Designing a minibinder for a nitrite reductase small subunit

The target is the small subunit of an assimilatory NAD(P)H nitrite reductase from Actinomycetes, or possibly one domain of it.

Target sequence: MLQVGTGELSAVRRGRSTSERLGSAVRGWFQICRYDELLPGRPVAAWLDGKQVAVVRLVDGTVHAVDNKDPFCGANVLARGITGSRGEIDVLISPMYKHAFDLRSGRCLDDGSVRVSVYDVRVREGWVWIRAGERRSSRRVAERQCDG

The starting binder, 84 residues long: NKKLNKTIIRLLFEDFLEEVDEILKEGKNVKEKIKAKLKELKKDLSFMKKESEKMLKALEKEVEKYEGKSDVSKKLEKAYEKAQ

Backbone model:
């Protein structure tokens, strides 16, 4: 029996650090969930090194991870939001005040002074891995962050 | 196990390659900085020595050959793929 009631149905998914398996040599990568557990357009919340992140699979199959905390209200609710687009920008829309956050840059499209952190994601052998710590600005798939 | 070890090696190699791309974009002390990052990768993989040795040797060879104008990032990626 999968432990369906232990975290996925009613709670934040717990990620496992790769460093827990191999000492300190594998820093920051956490195994979050199976890729096939993510439904396109249905964000999920996960624990990542002591914080909550929203994990989003888009219809094109890409997976994105951003803070779960809505910076406008302080609540961990972004995983309860709606995916969408504004022009060619994939966004996650908060359920609180409908602010749209660019899933690649973390910028709020409705208030340029506000952003959320974005995290590197890899899908390997059917598993979603997320790296703790904010994405570096020069990542191969990362977009440039706003200068704050 | 073998699949987990291969996944971890790939994740750490990808981190290394991203750091190489950053160094290339900045364009200062490139070879020296890439060598330093390769040393860090080697340290991070020290308890998977047998599984990573072929890859690390191939990466070292490419970094030593770098003369400041090649597409070293792509050469490093190819060396990784070939060592798999």

The site comprises the target's strand residues W29, Q31, R122, R124, W127, W129 and R131, loop residues G23, S24, V26, R27 and E125, and helical R144. None of these binders has been made or assayed, so all structures and binding effects are predictions. Each mutant is compared with the template, the best design so far. Swaps are always in the binder.

We begin with L4N+L12F, in helix 1. The starting design has no reliable pose, so neither leucine has known partners. The pair is computed to be unfavorable. The mutant cannot be placed either, which leaves the comparison uncertain and unexplained.

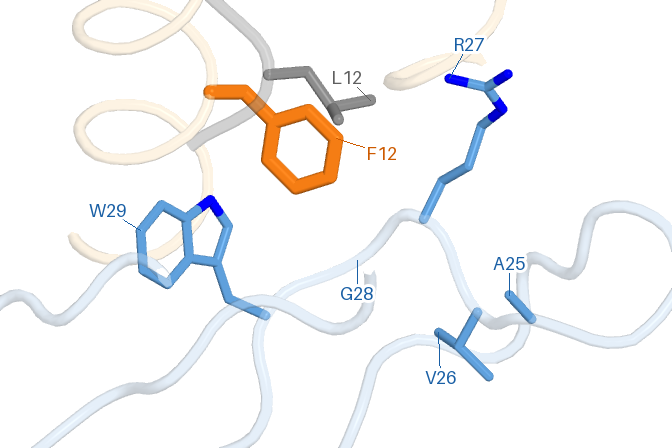
L12F near target V26, R27 and W29, with the old side chain gray, the new one orange and target residues blue. In every panel, a dashed line is a polar contact in that particular model; the discussion ignores those that don't recur across predictions.

R10E reverses a charge on the same helix, again with no starting contacts to go on. It is a predicted gain and becomes the template. The binder now has a defined pose, with E10 lying against target R124 in a salt bridge. Replacing repulsion with attraction probably helps it settle on this arginine-rich surface.

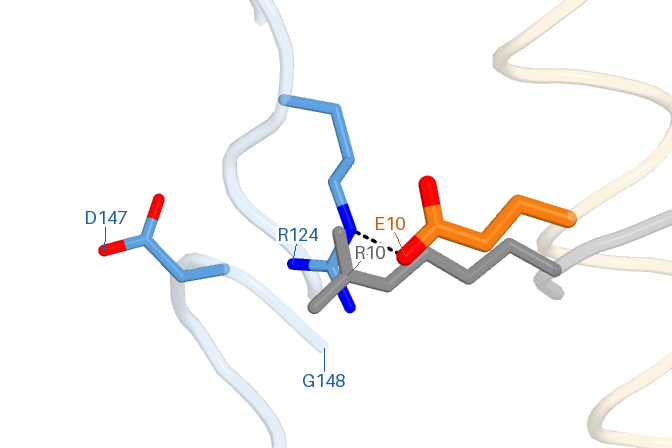
R10E with target R124 and D147.

L11Y replaces a leucine nestled against target W29, R122 and W129. The predicted loss is large, and the pose becomes unreliable. A rigid phenol ring is probably too bulky for that space.

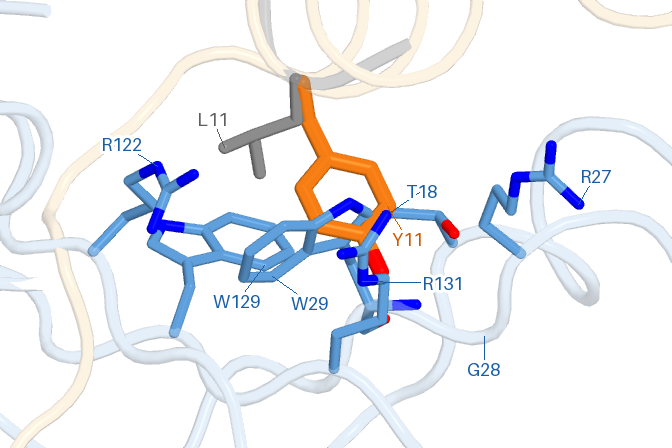
L11Y, laid onto the template's pose, with target W29, R122 and W129.

In N5L+E14R+E19Y, N5 has no regular partner, E14 pairs with target R122 and R124, and E19 lies against target R27 in a salt bridge. The combination is computed to be unfavorable, and the pose shifts. L5 grazes target L22, R14 finds no lasting contact, and Y19 rests on target R136 with a hydrogen bond. The lost charge pairs are the likeliest cost.

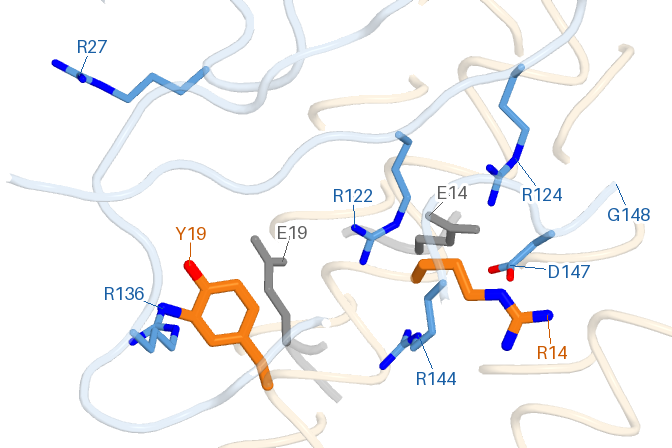
E14R+E19Y with target R27, R122, R124 and R136.

L4Y+L12V changes two leucines, L4 touching target R21 and W129, and L12 touching target L22. The result is a predicted gain, and both swaps are kept. Y4 lies against target Q31 and W129, and V12 against target V26 and R27. Binder I8 also reaches target W129, and binder F47 target V26. Helix 1 seems better seated, though neither swap can be credited alone.

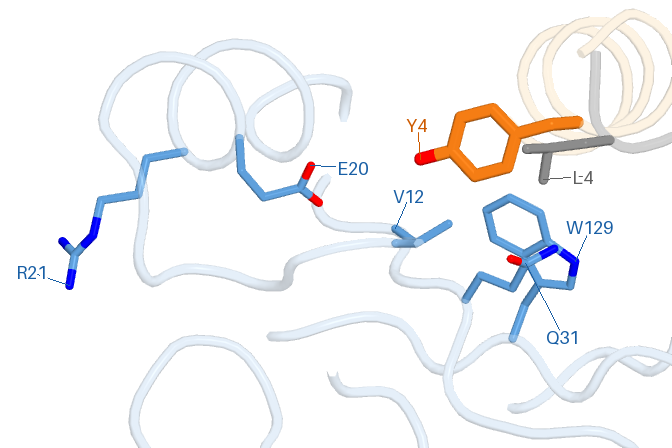
L4Y with target R21, Q31 and W129.

I8L moves the branch point of a side chain resting on target W129. This is computed to be favorable and joins the template. L8 touches target T18 and V26 as well as W129, and binder D21 gains a salt bridge to target R140. Leucine's shape probably fills this nonpolar patch better at the same volume.

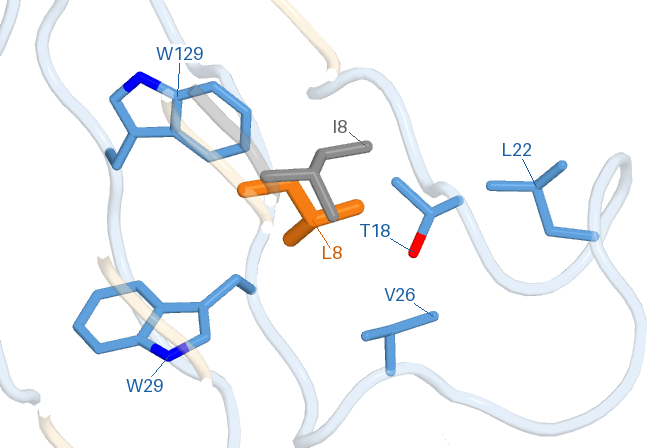
I8L with target T18, V26 and W129.

D44E+K50P alters an aspartate on helix 2, paired with target R27, and a lysine on helix 3 with no regular partner. A predicted loss follows. E44 keeps the salt bridge and leans on R27, while P50 stays off the target. The contacts offer no explanation, but proline may disturb its helix.

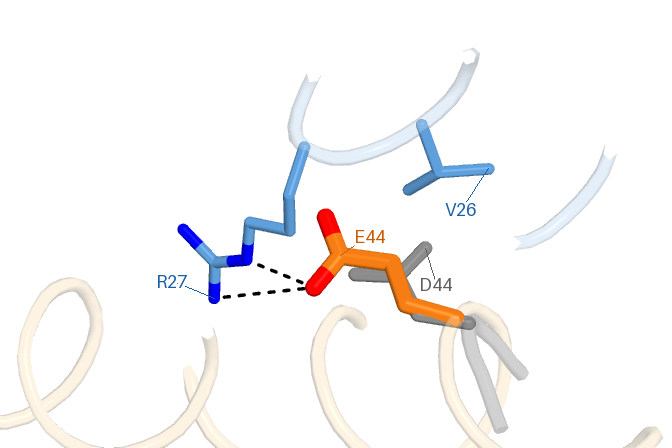
D44E with target V26 and R27.

L11K puts a charge in place of the leucine touching target W29, R122 and W129. It is computed to be strongly unfavorable, with no dependable pose. Lysine would presumably bury an ammonium group beside an arginine while giving up leucine's branched shape.

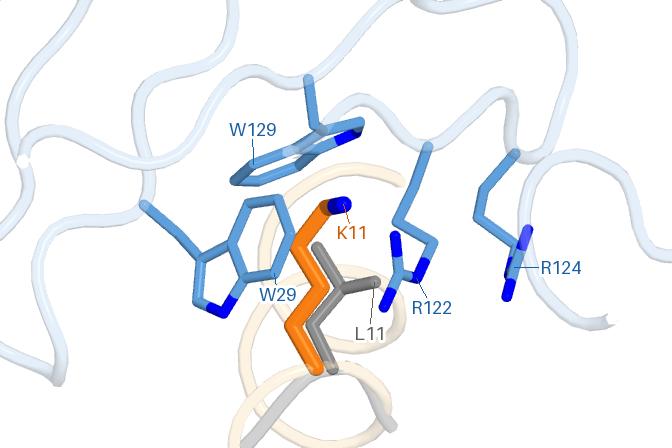
L11K, laid onto the template's pose, with target W29, R122, R124 and W129.

In T7Q+E18D+F47G, T7 rests on target R124 and W129, E18 skims target R136, S137, R140 and V141, and loop residue F47 touches target L22 and G23. Together they give a predicted gain and are carried forward. Q7 keeps threonine's partners and adds a hydrogen bond to W129, while D18 and G47 make no lasting contact. That bond is a plausible cause, but the swaps are not separated.

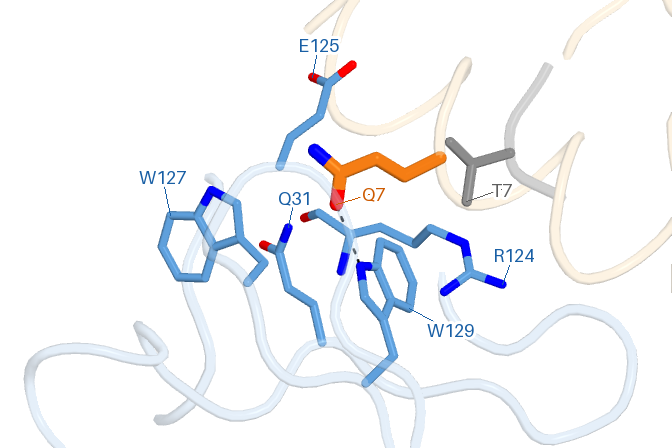
T7Q with target R124 and W129.

L11M+E14N replaces the leucine now touching target W29, R122, R124 and W129, and the glutamate paired with R124. The predicted loss is large. M11 keeps those partners except R124, N14 moves onto target R144, and binder E10 leans on R124. Poorer packing, the missing salt bridge or both could be responsible.

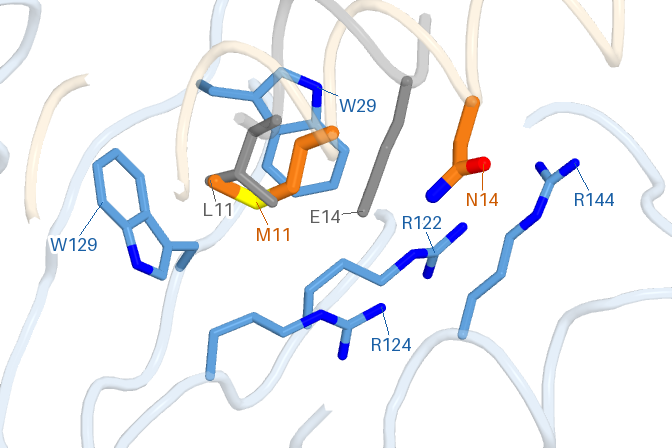
L11M+E14N with target W29, R122, R124, W129 and R144.

In Q7P+E10K+K75R, Q7 lies on target R124 and W129, hydrogen-bonding to the latter, E10 pairs with R124, and K75 on helix 4 has no regular partner. This mutant is computed to be unfavorable. P7 touches target R124, E125 and W129 without the hydrogen bond, and R75 stays clear. K10 pairs with target D147 but brings its positive charge up against R124. That repulsion fits the earlier R10E result, though a helical proline may also hurt.

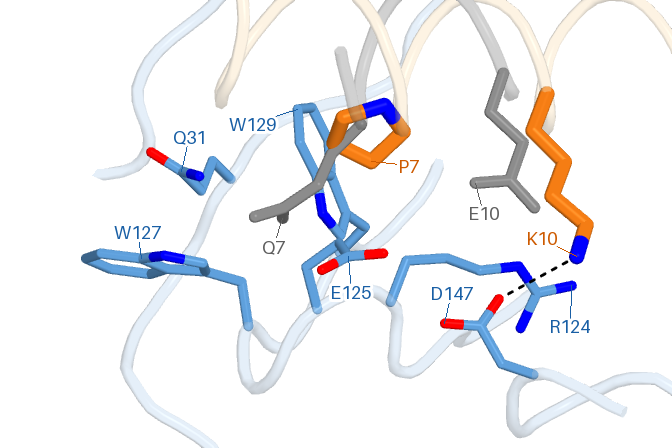
Q7P+E10K with target R124, E125, W129 and D147.

Q7Y+L8W puts aromatics in place of Q7, on target R124 and W129, and L8, on target V26, W29 and W129. The outcome is a large predicted loss, and the binder can no longer be placed reliably. Adjacent bulky rings may leave helix 1 no room to sit down.

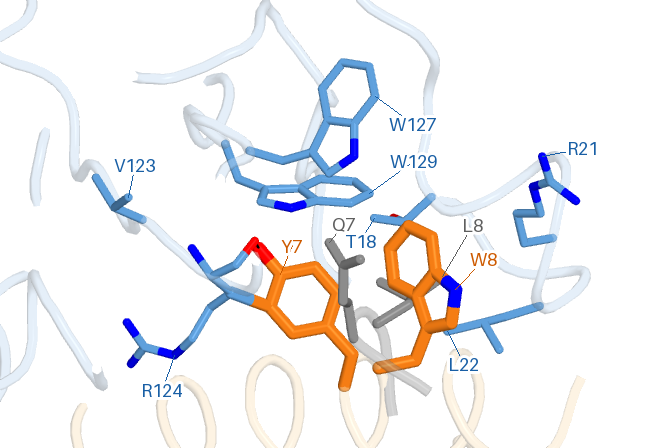
Q7Y+L8W with target T18, L22, R124 and W129.

Y4R+L11E+K37R changes the tyrosine on target Q31 and W129, the leucine among target W29, R122, R124 and W129, and a lysine brushing target R27. It is computed to be strongly unfavorable, and the pose is undefined. Burying a carboxylate at position 11 is a likely problem despite the nearby arginines, although the other swaps may contribute.

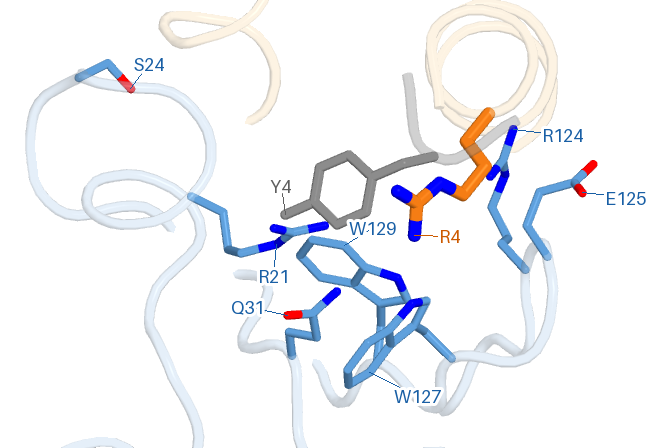
Y4R with target Q31, R124 and W129.

Y4I alone replaces the ring lying against target Q31 and W129. This gives a predicted loss, even though I4 touches the same residues. A broad, flat ring probably covers them better than a compact aliphatic group, suggesting that tyrosine contributed to the earlier L4Y+L12V gain.

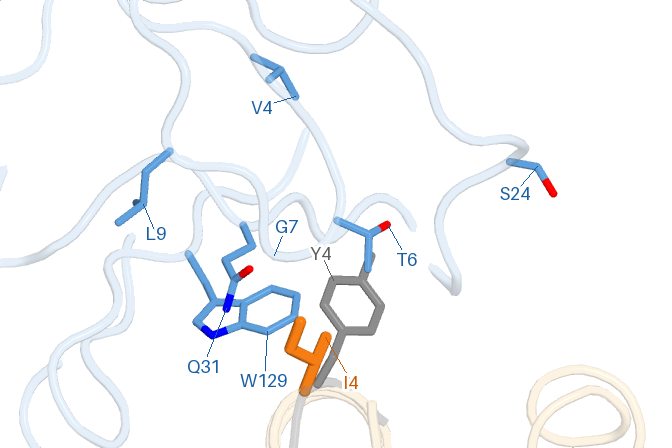
Y4I with target Q31 and W129.

In K6Q+L11V, K6 pairs with target E125, and L11 occupies its place among target W29, R122, R124 and W129. A large predicted loss results. Q6 has no lasting partner, V11 no longer reaches R124, and binder D15 loses its salt bridge to target R131. Binder Q7 picks up target Q31 and W127, evidently without compensating. Valine may underfill the space, but the lost lysine could matter too.

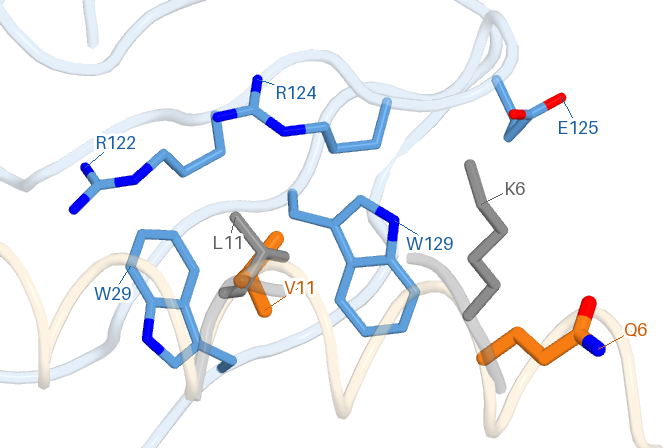
K6Q+L11V with target W29, R122, R124, E125 and W129.

L8F enlarges the residue touching target V26, W29 and W129. The swap is computed to be strongly unfavorable. F8 keeps the tryptophans but loses V26, and binder V12 comes away from target V26 and R27. New contacts appear elsewhere, including binder D18 with target R140, but the ring seems to pry the helix off the target's loop.

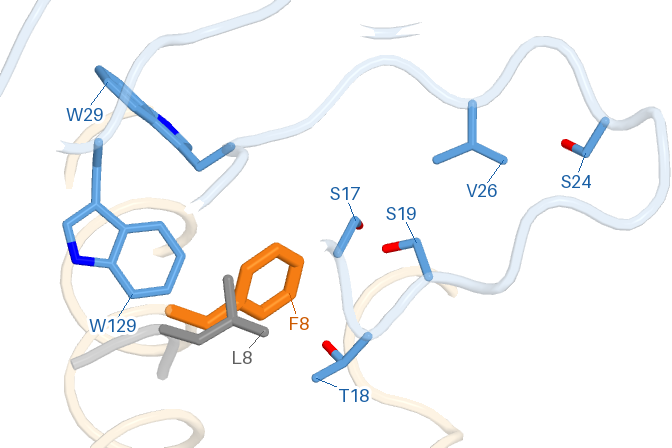
L8F with target V26, W29 and W129.

In K3N+E19Y+D44V, K3 grazes target E125, while E19 and D44 both pair with target R27. Here the predicted loss is large. N3 still grazes E125, Y19 has no lasting partner, and V44 settles on target L22 and V26. Binder L8 trades target V26 for T18, and binder V12 leaves R27. Stripping the acids from R27 probably loosens this side of the interface.

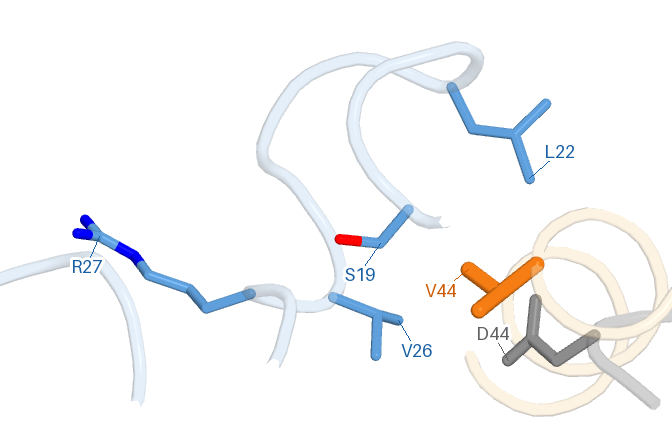
D44V with target L22, V26 and R27.

In N1A+D15E+F16H, N1 has no regular partner, D15 hydrogen-bonds to target W29 and pairs with target R131, and F16 brushes target R27. The set is computed to be strongly unfavorable. A1 stays free, E15 keeps aspartate's bonds and adds a salt bridge to R27, and H16 rests on R27. Binder D18 and E19 also gain salt bridges, to target R140 and R136. The contacts do not explain the loss, though replacing F16 might weaken the binder's own core.

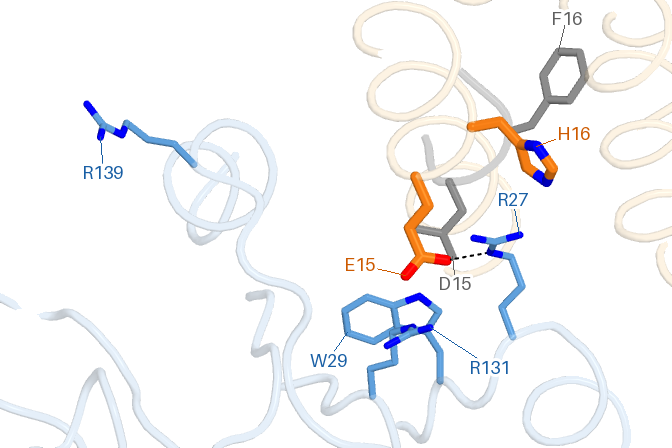
D15E+F16H with target R27, W29 and R131.

D18L replaces an aspartate with no regular partner. It is computed to be about neutral, so the template stands. L18 rests on target R140 and V141, while binder D15 loses its salt bridge to target R131. These changes may cancel, or both may matter little.

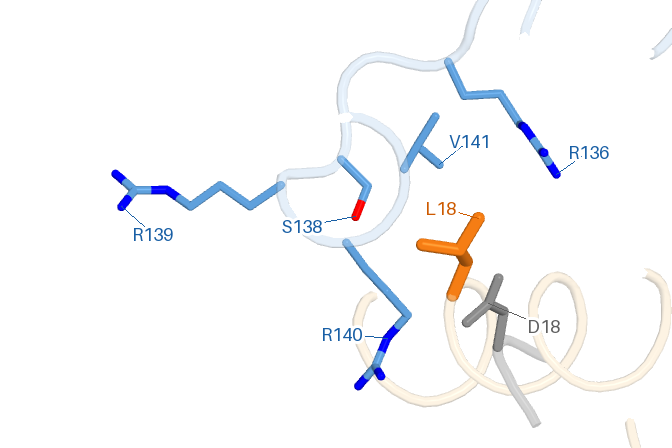
D18L with target R140 and V141.

The best design is therefore L4Y+T7Q+I8L+R10E+L12V+E18D+F47G, a large predicted gain over the start, with a confidently modelled interface.

Final sequence: NKKYNKQLIELVFEDFLDEVDEILKEGKNVKEKIKAKLKELKKDLSGMKKESEKMLKALEKEVEKYEGKSDVSKKLEKAYEKAQ

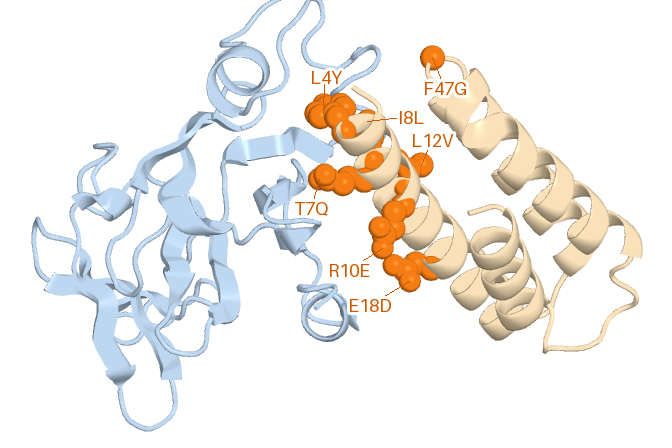
The final complex, with the target pale blue, the binder pale orange and side chains that differ from the start as orange spheres.

For this target, the predictions favor a helix that lays closely fitting side chains across the target's W29 and W129. Leucine is preferred at binder positions 8 and 11. Larger rings fare badly at both, and every mutant that alters L11 is a large predicted loss. Tyrosine suits position 4, against target Q31 and W129. With less direct evidence, glutamine suits position 7, hydrogen-bonding to W129, and valine suits position 12, against target V26 and R27.

Around that core, the predictions favor complementary charges: binder E10 and E14 for target R124, D15 for target R131 and W29, E19 and D44 for target R27, and K6 for target E125. Only E10 is supported by a swap made alone, and position 18 appears tolerant. The predictions argue against burying a charge at position 11, facing the target's arginines with positive residues or stripping away their acidic partners, and probably against prolines within helices. Extra contacts at the edge count for little if the fit over the tryptophans and the neighboring loop suffers.